The target is DOPA 4,5-dioxygenase from Dimargaritaceae, or possibly one domain of it.

Target sequence: MASATIFPSPIAAYDIHVYFDHTNVDQTQIAQQFHAHIAKTFPNLRLFGLCRGPVGPHVTGMFQGIIGTPEEFGAVVPWLTLNRRGLSILLHPHTGDDVADHSIYAIWIGDQMPINLDVLRRLRH

Starting minibinder: MSAREREADIEYSYRLFKRMPRLHERIERLKDKYPGSDDPRVKGELRALERELERLERELERLQ

Here is the predicted structure of the unmutated complex.
Amino acid sequence: MASATIFPSPIAAYDIHVYFDHTNVDQTQIAQQFHAHIAKTFPNLRLFGLCRGPVGPHVTGMFQGIIGTPEEFGAVVPWLTLNRRGLSILLHPHTGDDVADHSIYAIWIGDQMPINLDVLRRLRH
Amino acid sequence: MSAREREADIEYSYRLFKRMPRLHERIERLKDKYPGSDDPRVKGELRALERELERLERELERLQ
């Protein structure tokens, strides 16, 4: 069987969100260091800078990456399990159902964190 | 700050946040279509998109 080059429908991509306590200077420094480590290890990964406070459904600081292919998924996800420096990571698909993507379809690496699903429900309209 | 104002800020910041992957995708498509291009129109478009991404990042920071 040939290796899959795209995710199965309806998955368009996967997001990762790496959470940190933005009110804690040491944990923010850990998140900055981890962000840099990801960028160096996966220079082609779509990776965005730290948000140092709540954004949308994300109730602490976090930063986002986007995994576009099954090959990227297979390389990045195992690496995250070994290198996350104790930070919690939400791994969720893009299916078109934001609420489900952040809840029933979500995968957590490390401790599960609170997600404000009500924000996502309101934005549907 | 009222609950309504907090909800508006959350929604606004999330709308900004969701635009960032779209801009990044446009940048990557342009780079893929014209790899290593010296064309000033391509370079100008790339810089404009990169500035907009930086602007969104700064705006999100101000909302934190």

All structures and binding changes described here are computed predictions, not measurements.

## Round 1: E57Q

Set against the starting design, variant E57Q shows no predicted change in affinity. Position 57 lies in the binder's second helix, where neither glutamate nor glutamine keeps a lasting contact with the target, so the charge has no evident partner to lose. The starting design remains the template, meaning the best design so far, on which each swap is made.

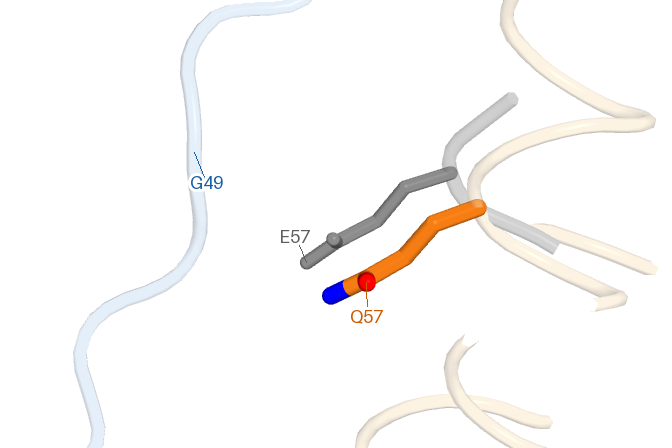
E57Q near target G49, with the old side chain in gray, the new one in orange and the target in blue. Throughout, dashed lines are the polar contacts of just the one model drawn; the discussion ignores those that don't recur across predictions.

## Round 2: Y14W

Put simply, Y14W is predicted to leave the binder sticking about as tightly as before. Y14, in the first helix, lies against target G56, P57, L120 and L123. Tryptophan covers the same residues, and binder S13 gains a hydrogen bond to the backbone of target G56. This largely nonpolar patch seems to accept either aromatic ring. The template keeps tyrosine.

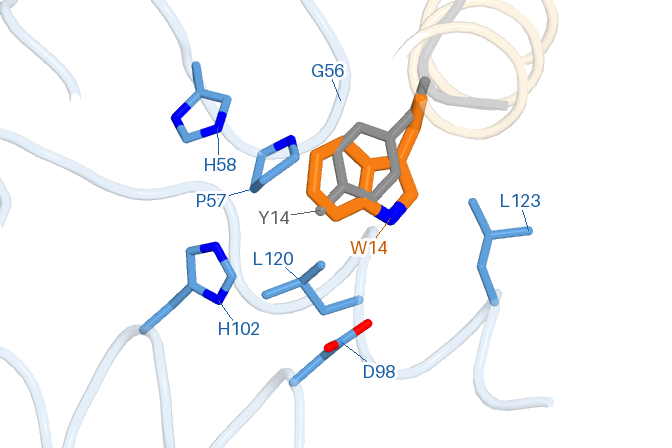
Y14W among target G56, P57, H58, D98, H102, L120 and L123.

## Round 3: E11F

Following E11F, the target is expected to be bound about as well as by the template. E11, also in the first helix, forms a salt bridge with target R122 and touches L123. Phenylalanine gives up the bridge and rests on target V119, R122 and L123. Added nonpolar contact may offset the lost charge pair, or the bridge may simply be worth little. The swap is not kept.

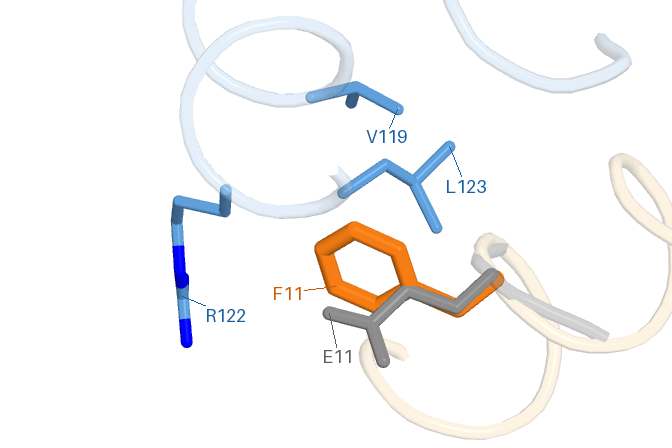
E11F beside target V119, R122 and L123.

## Round 4: H24Q

As for H24Q, the modelled binder ends up binding about as well as before. H24 sits farther along the first helix, against target R46 and F48. Glutamine retains both contacts and hydrogen bonds to R46, as does the backbone of binder P21. New hydrogen bonds need not help, since polar groups must give up bonds to water to form them. Histidine stays.

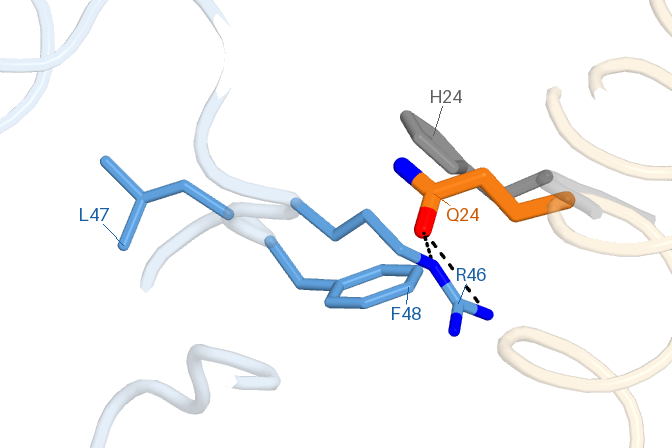
H24Q with target R46, L47 and F48.

## Round 5: I10F

Variant I10F suffers a large loss in predicted affinity. In the template's first helix, I10 nestles against target G56 and V119. With phenylalanine, the binder cannot be placed reliably, so its new contacts are unknown. Glycine lets a neighbor come right up to the target's backbone, and a long, rigid ring may not fit at such close range. Isoleucine is retained.

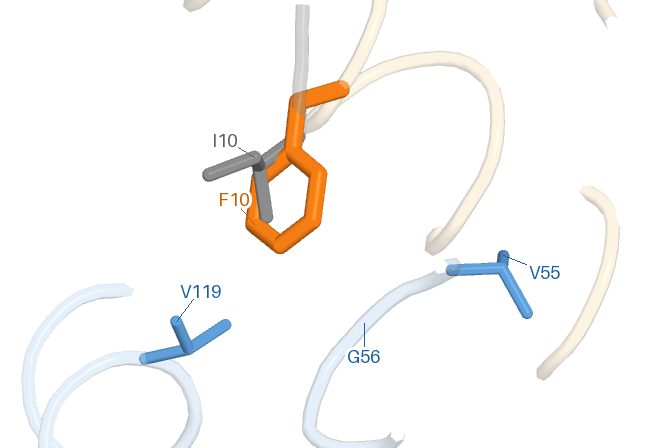
I10F next to target V55, G56 and V119.

## Round 6: F17W

In short, F17W is predicted to make the binder stick less tightly. Binder F17 projects from the middle of the first helix into a site formed by target H17, C51, V55, M62 and Q64. The tryptophan variant has no trustworthy modelled position. Its double ring is plausibly too bulky for a site that already surrounds phenylalanine, and the template is unchanged.

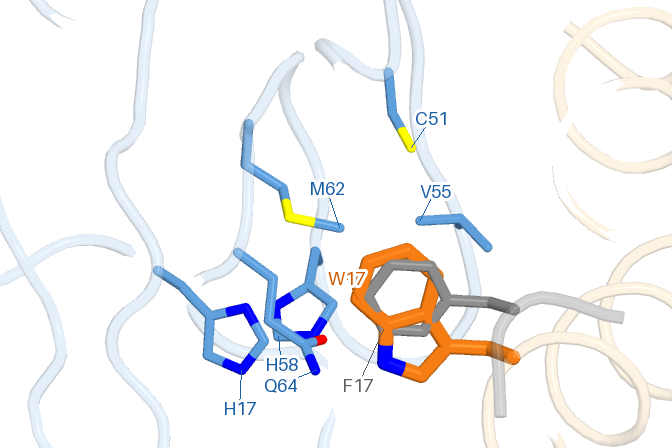
F17W among target H17, C51, V55, H58, M62 and Q64.

## Round 7: E11Q

After E11Q, the target should be bound about as well as by the template, according to the prediction. Glutamine keeps glutamate's shape and its contact with target L123, but loses the charge and the salt bridge to R122. Unlike phenylalanine, it adds no packing in exchange. Together, the two swaps suggest that this bridge contributes little. E11 stays in the template.

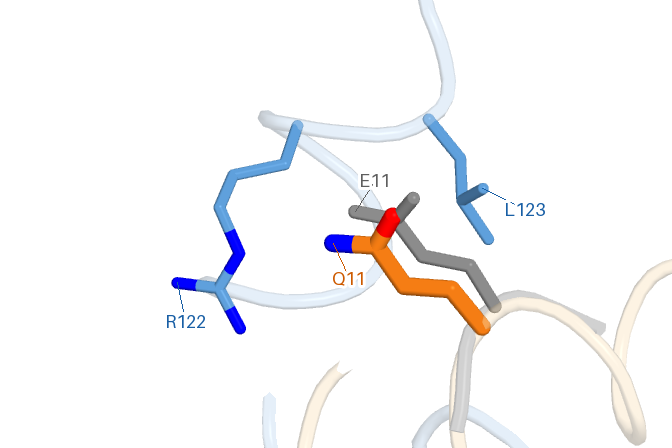
E11Q beside target R122 and L123.

## Round 8: F17Q

With F17Q, the binder ends up binding worse in the prediction. Of the target residues around phenylalanine, glutamine touches only V55, leaving H17, C51, M62 and Q64 behind. Binder Y14 gains a hydrogen bond to target D98, but this does not make up the difference. A polar amide seems a poor substitute for a hydrophobic group here, and the swap is dropped.

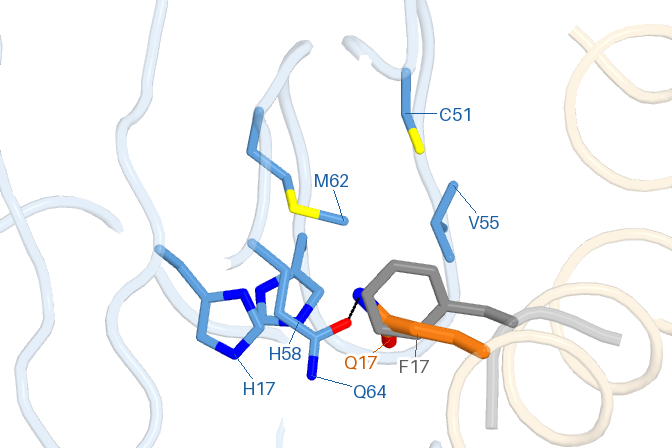
F17Q in the site lined by target H17, C51, V55, H58, M62 and Q64.

## Round 9: M20W

Variant M20W shows a loss in computed affinity. Binder M20, about one helical turn beyond position 17, leans on target F48. Tryptophan might in principle stack on that ring, but the variant's placement is too uncertain to show any contact. Flexible methionine may adapt to this surface in a way that a broad, rigid ring cannot. M20 stays.

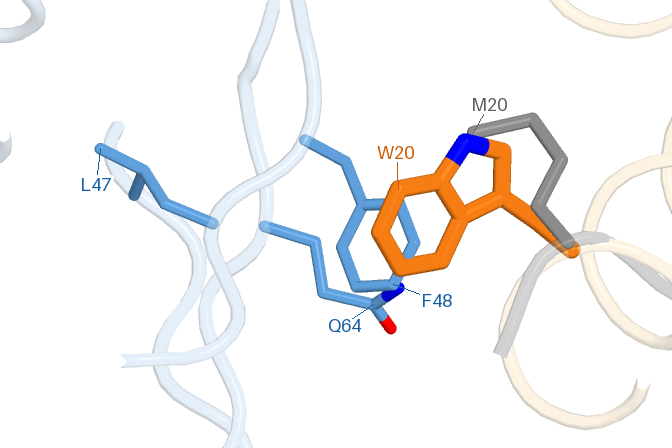
M20W near target L47, F48 and Q64, with the variant laid onto the template's pose.

## Round 10: K18Y

Put simply, K18Y makes the modelled binder stick far less tightly. K18, in the first helix, forms a salt bridge with target D98. Tyrosine removes the positive charge and adds a stiff ring, and no dependable model of the complex results. The bridge may be important, though this one swap cannot separate lost charge from added bulk. The template keeps lysine.

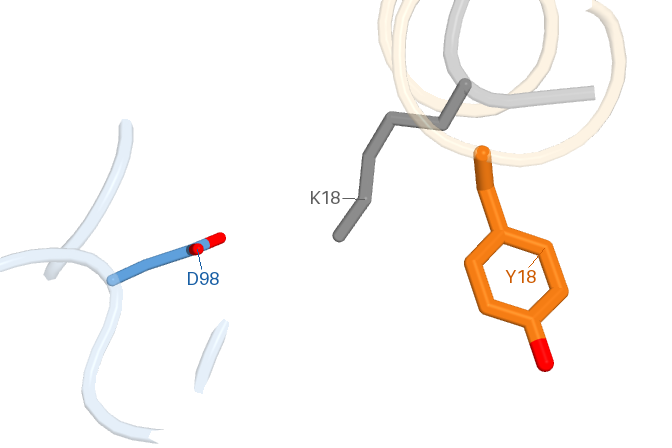
K18Y near target D98, with the variant laid onto the template's pose.

## Round 11: F17M

Following F17M, the target is predicted to be bound about as well as by the template. Methionine keeps phenylalanine's contacts with target V55, M62 and Q64, and reaches H58 in place of H17 and C51. The hydrogen bond from binder Y14 to target D98 appears again. The site apparently accepts a hydrophobic side chain without an aromatic ring. With no gain, the swap is not carried forward.

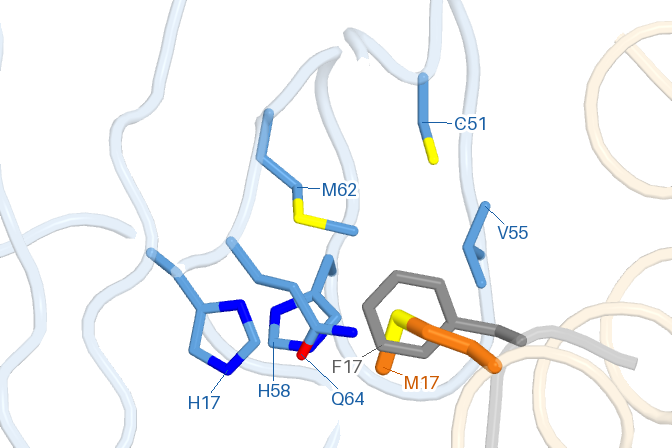
F17M surrounded by target H17, C51, V55, H58, M62 and Q64.

## Round 12: F17S

As for F17S, the binder is expected to bind worse. Phenylalanine's packing against target V55, M62 and their neighbors gives way to a complex too uncertain to interpret. Serine is small and polar, so it probably leaves the site unfilled, in keeping with the result for glutamine. The template is unchanged.

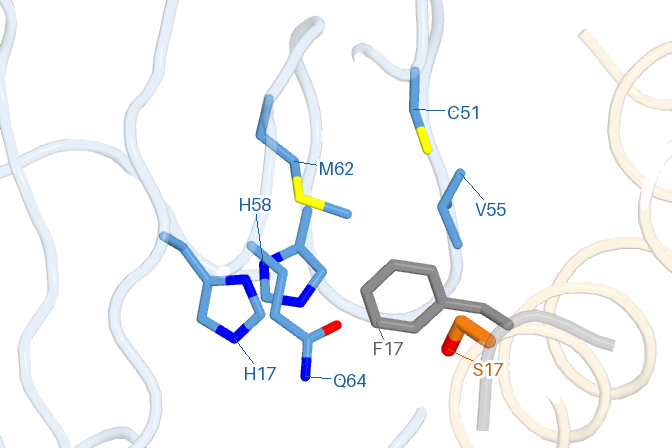
F17S with target H17, C51, V55, H58, M62 and Q64.

## Round 13: F17L

Variant F17L brings a gain in predicted affinity. Leucine holds on to target V55, M62 and Q64 while letting go of H17 and C51. Nearby, binder S13 now touches target V55 and hydrogen bonds to the backbone of G56, and binder Y14 bonds to target D98. Binder P21 and H24 both lose contact with target F48.

Neither hydrogen bond is a sufficient explanation, since each has appeared in earlier variants without a gain. More likely, compact, branched leucine supplies the hydrophobic bulk that glutamine and serine lack, while seating the helix better than the rings or the longer methionine. The F17L variant becomes the template.

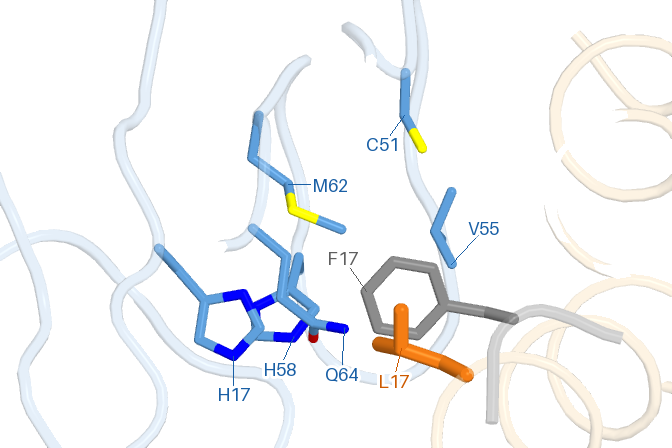
F17L among target H17, C51, V55, H58, M62 and Q64.

## Round 14: E50R

In short, E50R is predicted to make the binder stick less tightly than the new template. There, E50 in the second helix forms a salt bridge with target R46. Arginine puts a like charge in its place and finds no stable partner.

The effects spread along the binder. H24 loses a hydrogen bond to target R46, E7 loses a salt bridge to target R122, and P21 leaves target H94. Binder P21 and H24 regain target F48, and the backbone of L17 bonds to target Q64, without making up the loss. R46 seems to favor an acidic neighbor, and E50 stays.

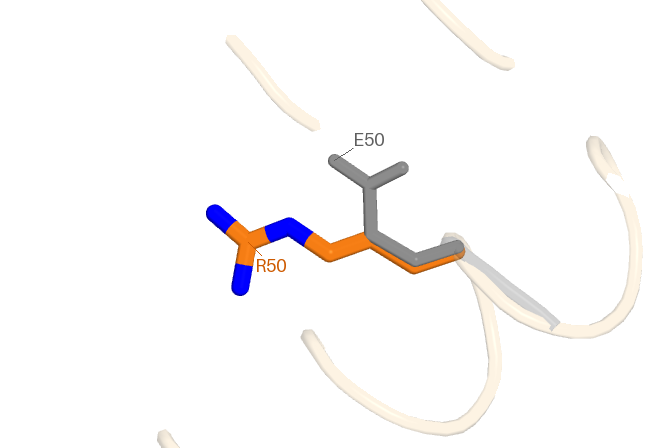
E50R, with the old binder laid onto the new pose and no target residue close enough to be drawn.

## Round 15: I27R

After I27R, the modelled target is bound worse than by the template. I27, in the first helix, only grazes target R46, and arginine makes no persistent contact. Yet R46 loses both its hydrogen bond with binder H24 and its salt bridge with binder E50, while binder L53 comes away from target F48. The added positive charge may repel R46, or removing isoleucine may disturb how the binder's helices pack together. Even a marginal residue can thus affect its neighbors' contacts. The swap is dropped.

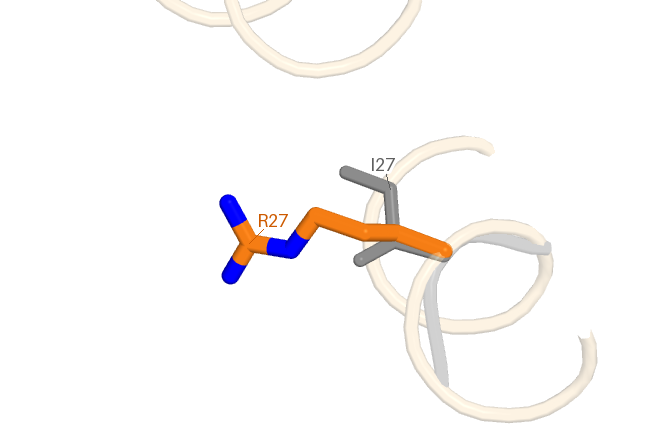
I27R, shown with the old binder laid onto the new pose, where no target residue is near enough to be drawn.

## Round 16: E7R

With E7R, predicted binding ends up about the same as before. E7, near the start of the first helix, lies against target R122 and forms a salt bridge with it. Arginine keeps the packing and loses the bridge. The same charge reversal that hurts beside R46 is tolerated here, again suggesting that pairing with R122 counts for little. The template keeps glutamate.

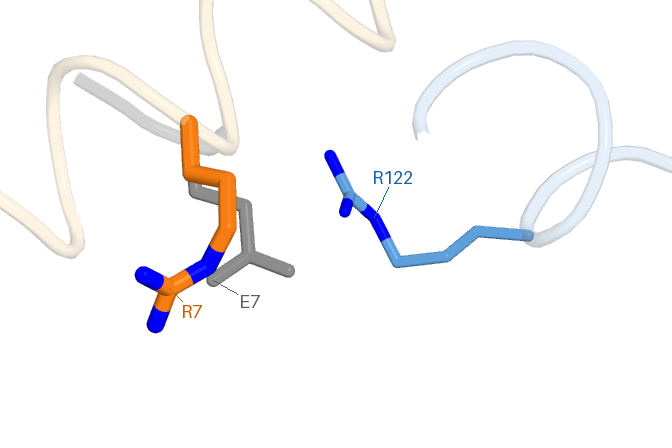
E7R beside target R122.

## Round 17: P21T

Variant P21T shows a large gain in predicted affinity. P21 sits within the first helix and touches target I66 and H94. Threonine keeps I66, leaves H94 and hydrogen bonds to target Q64. Its methyl and hydroxyl groups suit a spot where nonpolar and polar residues meet. It also restores the backbone NH that proline lacks, which may let the helix take a more regular shape.

Farther back, binder I10 trades target V119 for P54 and V55, and its backbone hydrogen bonds to that of target G56. Binder S13 loses its own bond to G56, and E7 no longer packs against target R122. The gain could come from the local bond, the reseated helix or both. The swap is kept.

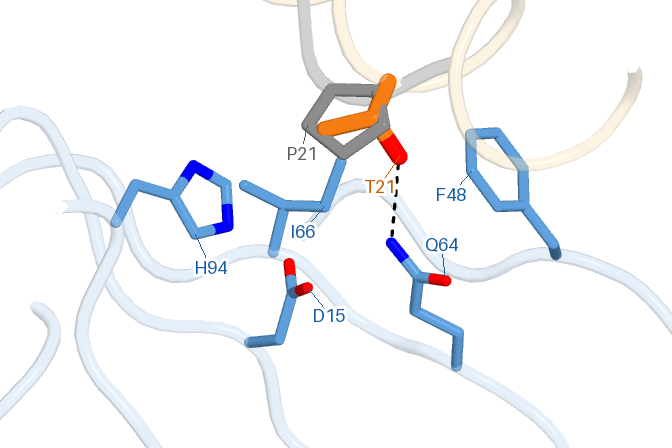
P21T with target D15, F48, Q64, I66 and H94.

## The final design and its interface

The best design overall carries F17L and P21T. It is predicted to bind far better than the starting design, and its interface is modelled with confidence.

Final sequence: MSAREREADIEYSYRLLKRMTRLHERIERLKDKYPGSDDPRVKGELRALERELERLERELERLQ

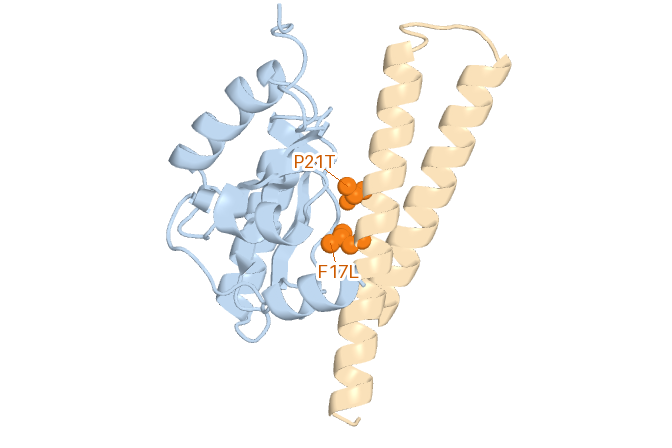
The final complex, with the target in pale blue, the binder in pale orange and the side chains that differ from the start as orange spheres.

The first helix carries most of the interface. At binder position 17, the predictions favor a medium-sized hydrophobic side chain: leucine does best, phenylalanine and methionine come next, and tryptophan, glutamine and serine do worse. In the final complex, L17 rests on target F48 and Q64. At position 21 they strongly favor threonine over proline, with a hydrogen bond to target Q64 and packing on I66.

The target's loop from P54 to P57 meets binder I10, S13 and Y14, and either tyrosine or tryptophan serves at 14. Flexible M20 lies against target F48. The predictions disfavor large rings at 10, 18 and 20. Binder L53, L60 and Q64 add contacts with the target between R46 and G53, though no swap tests them.

Among the charges, the predictions favor keeping binder K18 opposite target D98 and binder E50 opposite target R46, and avoiding arginine at 27 and 50. Positions 7 and 11, which face target R122, are more forgiving, and glutamine is tolerated at 24 and 57.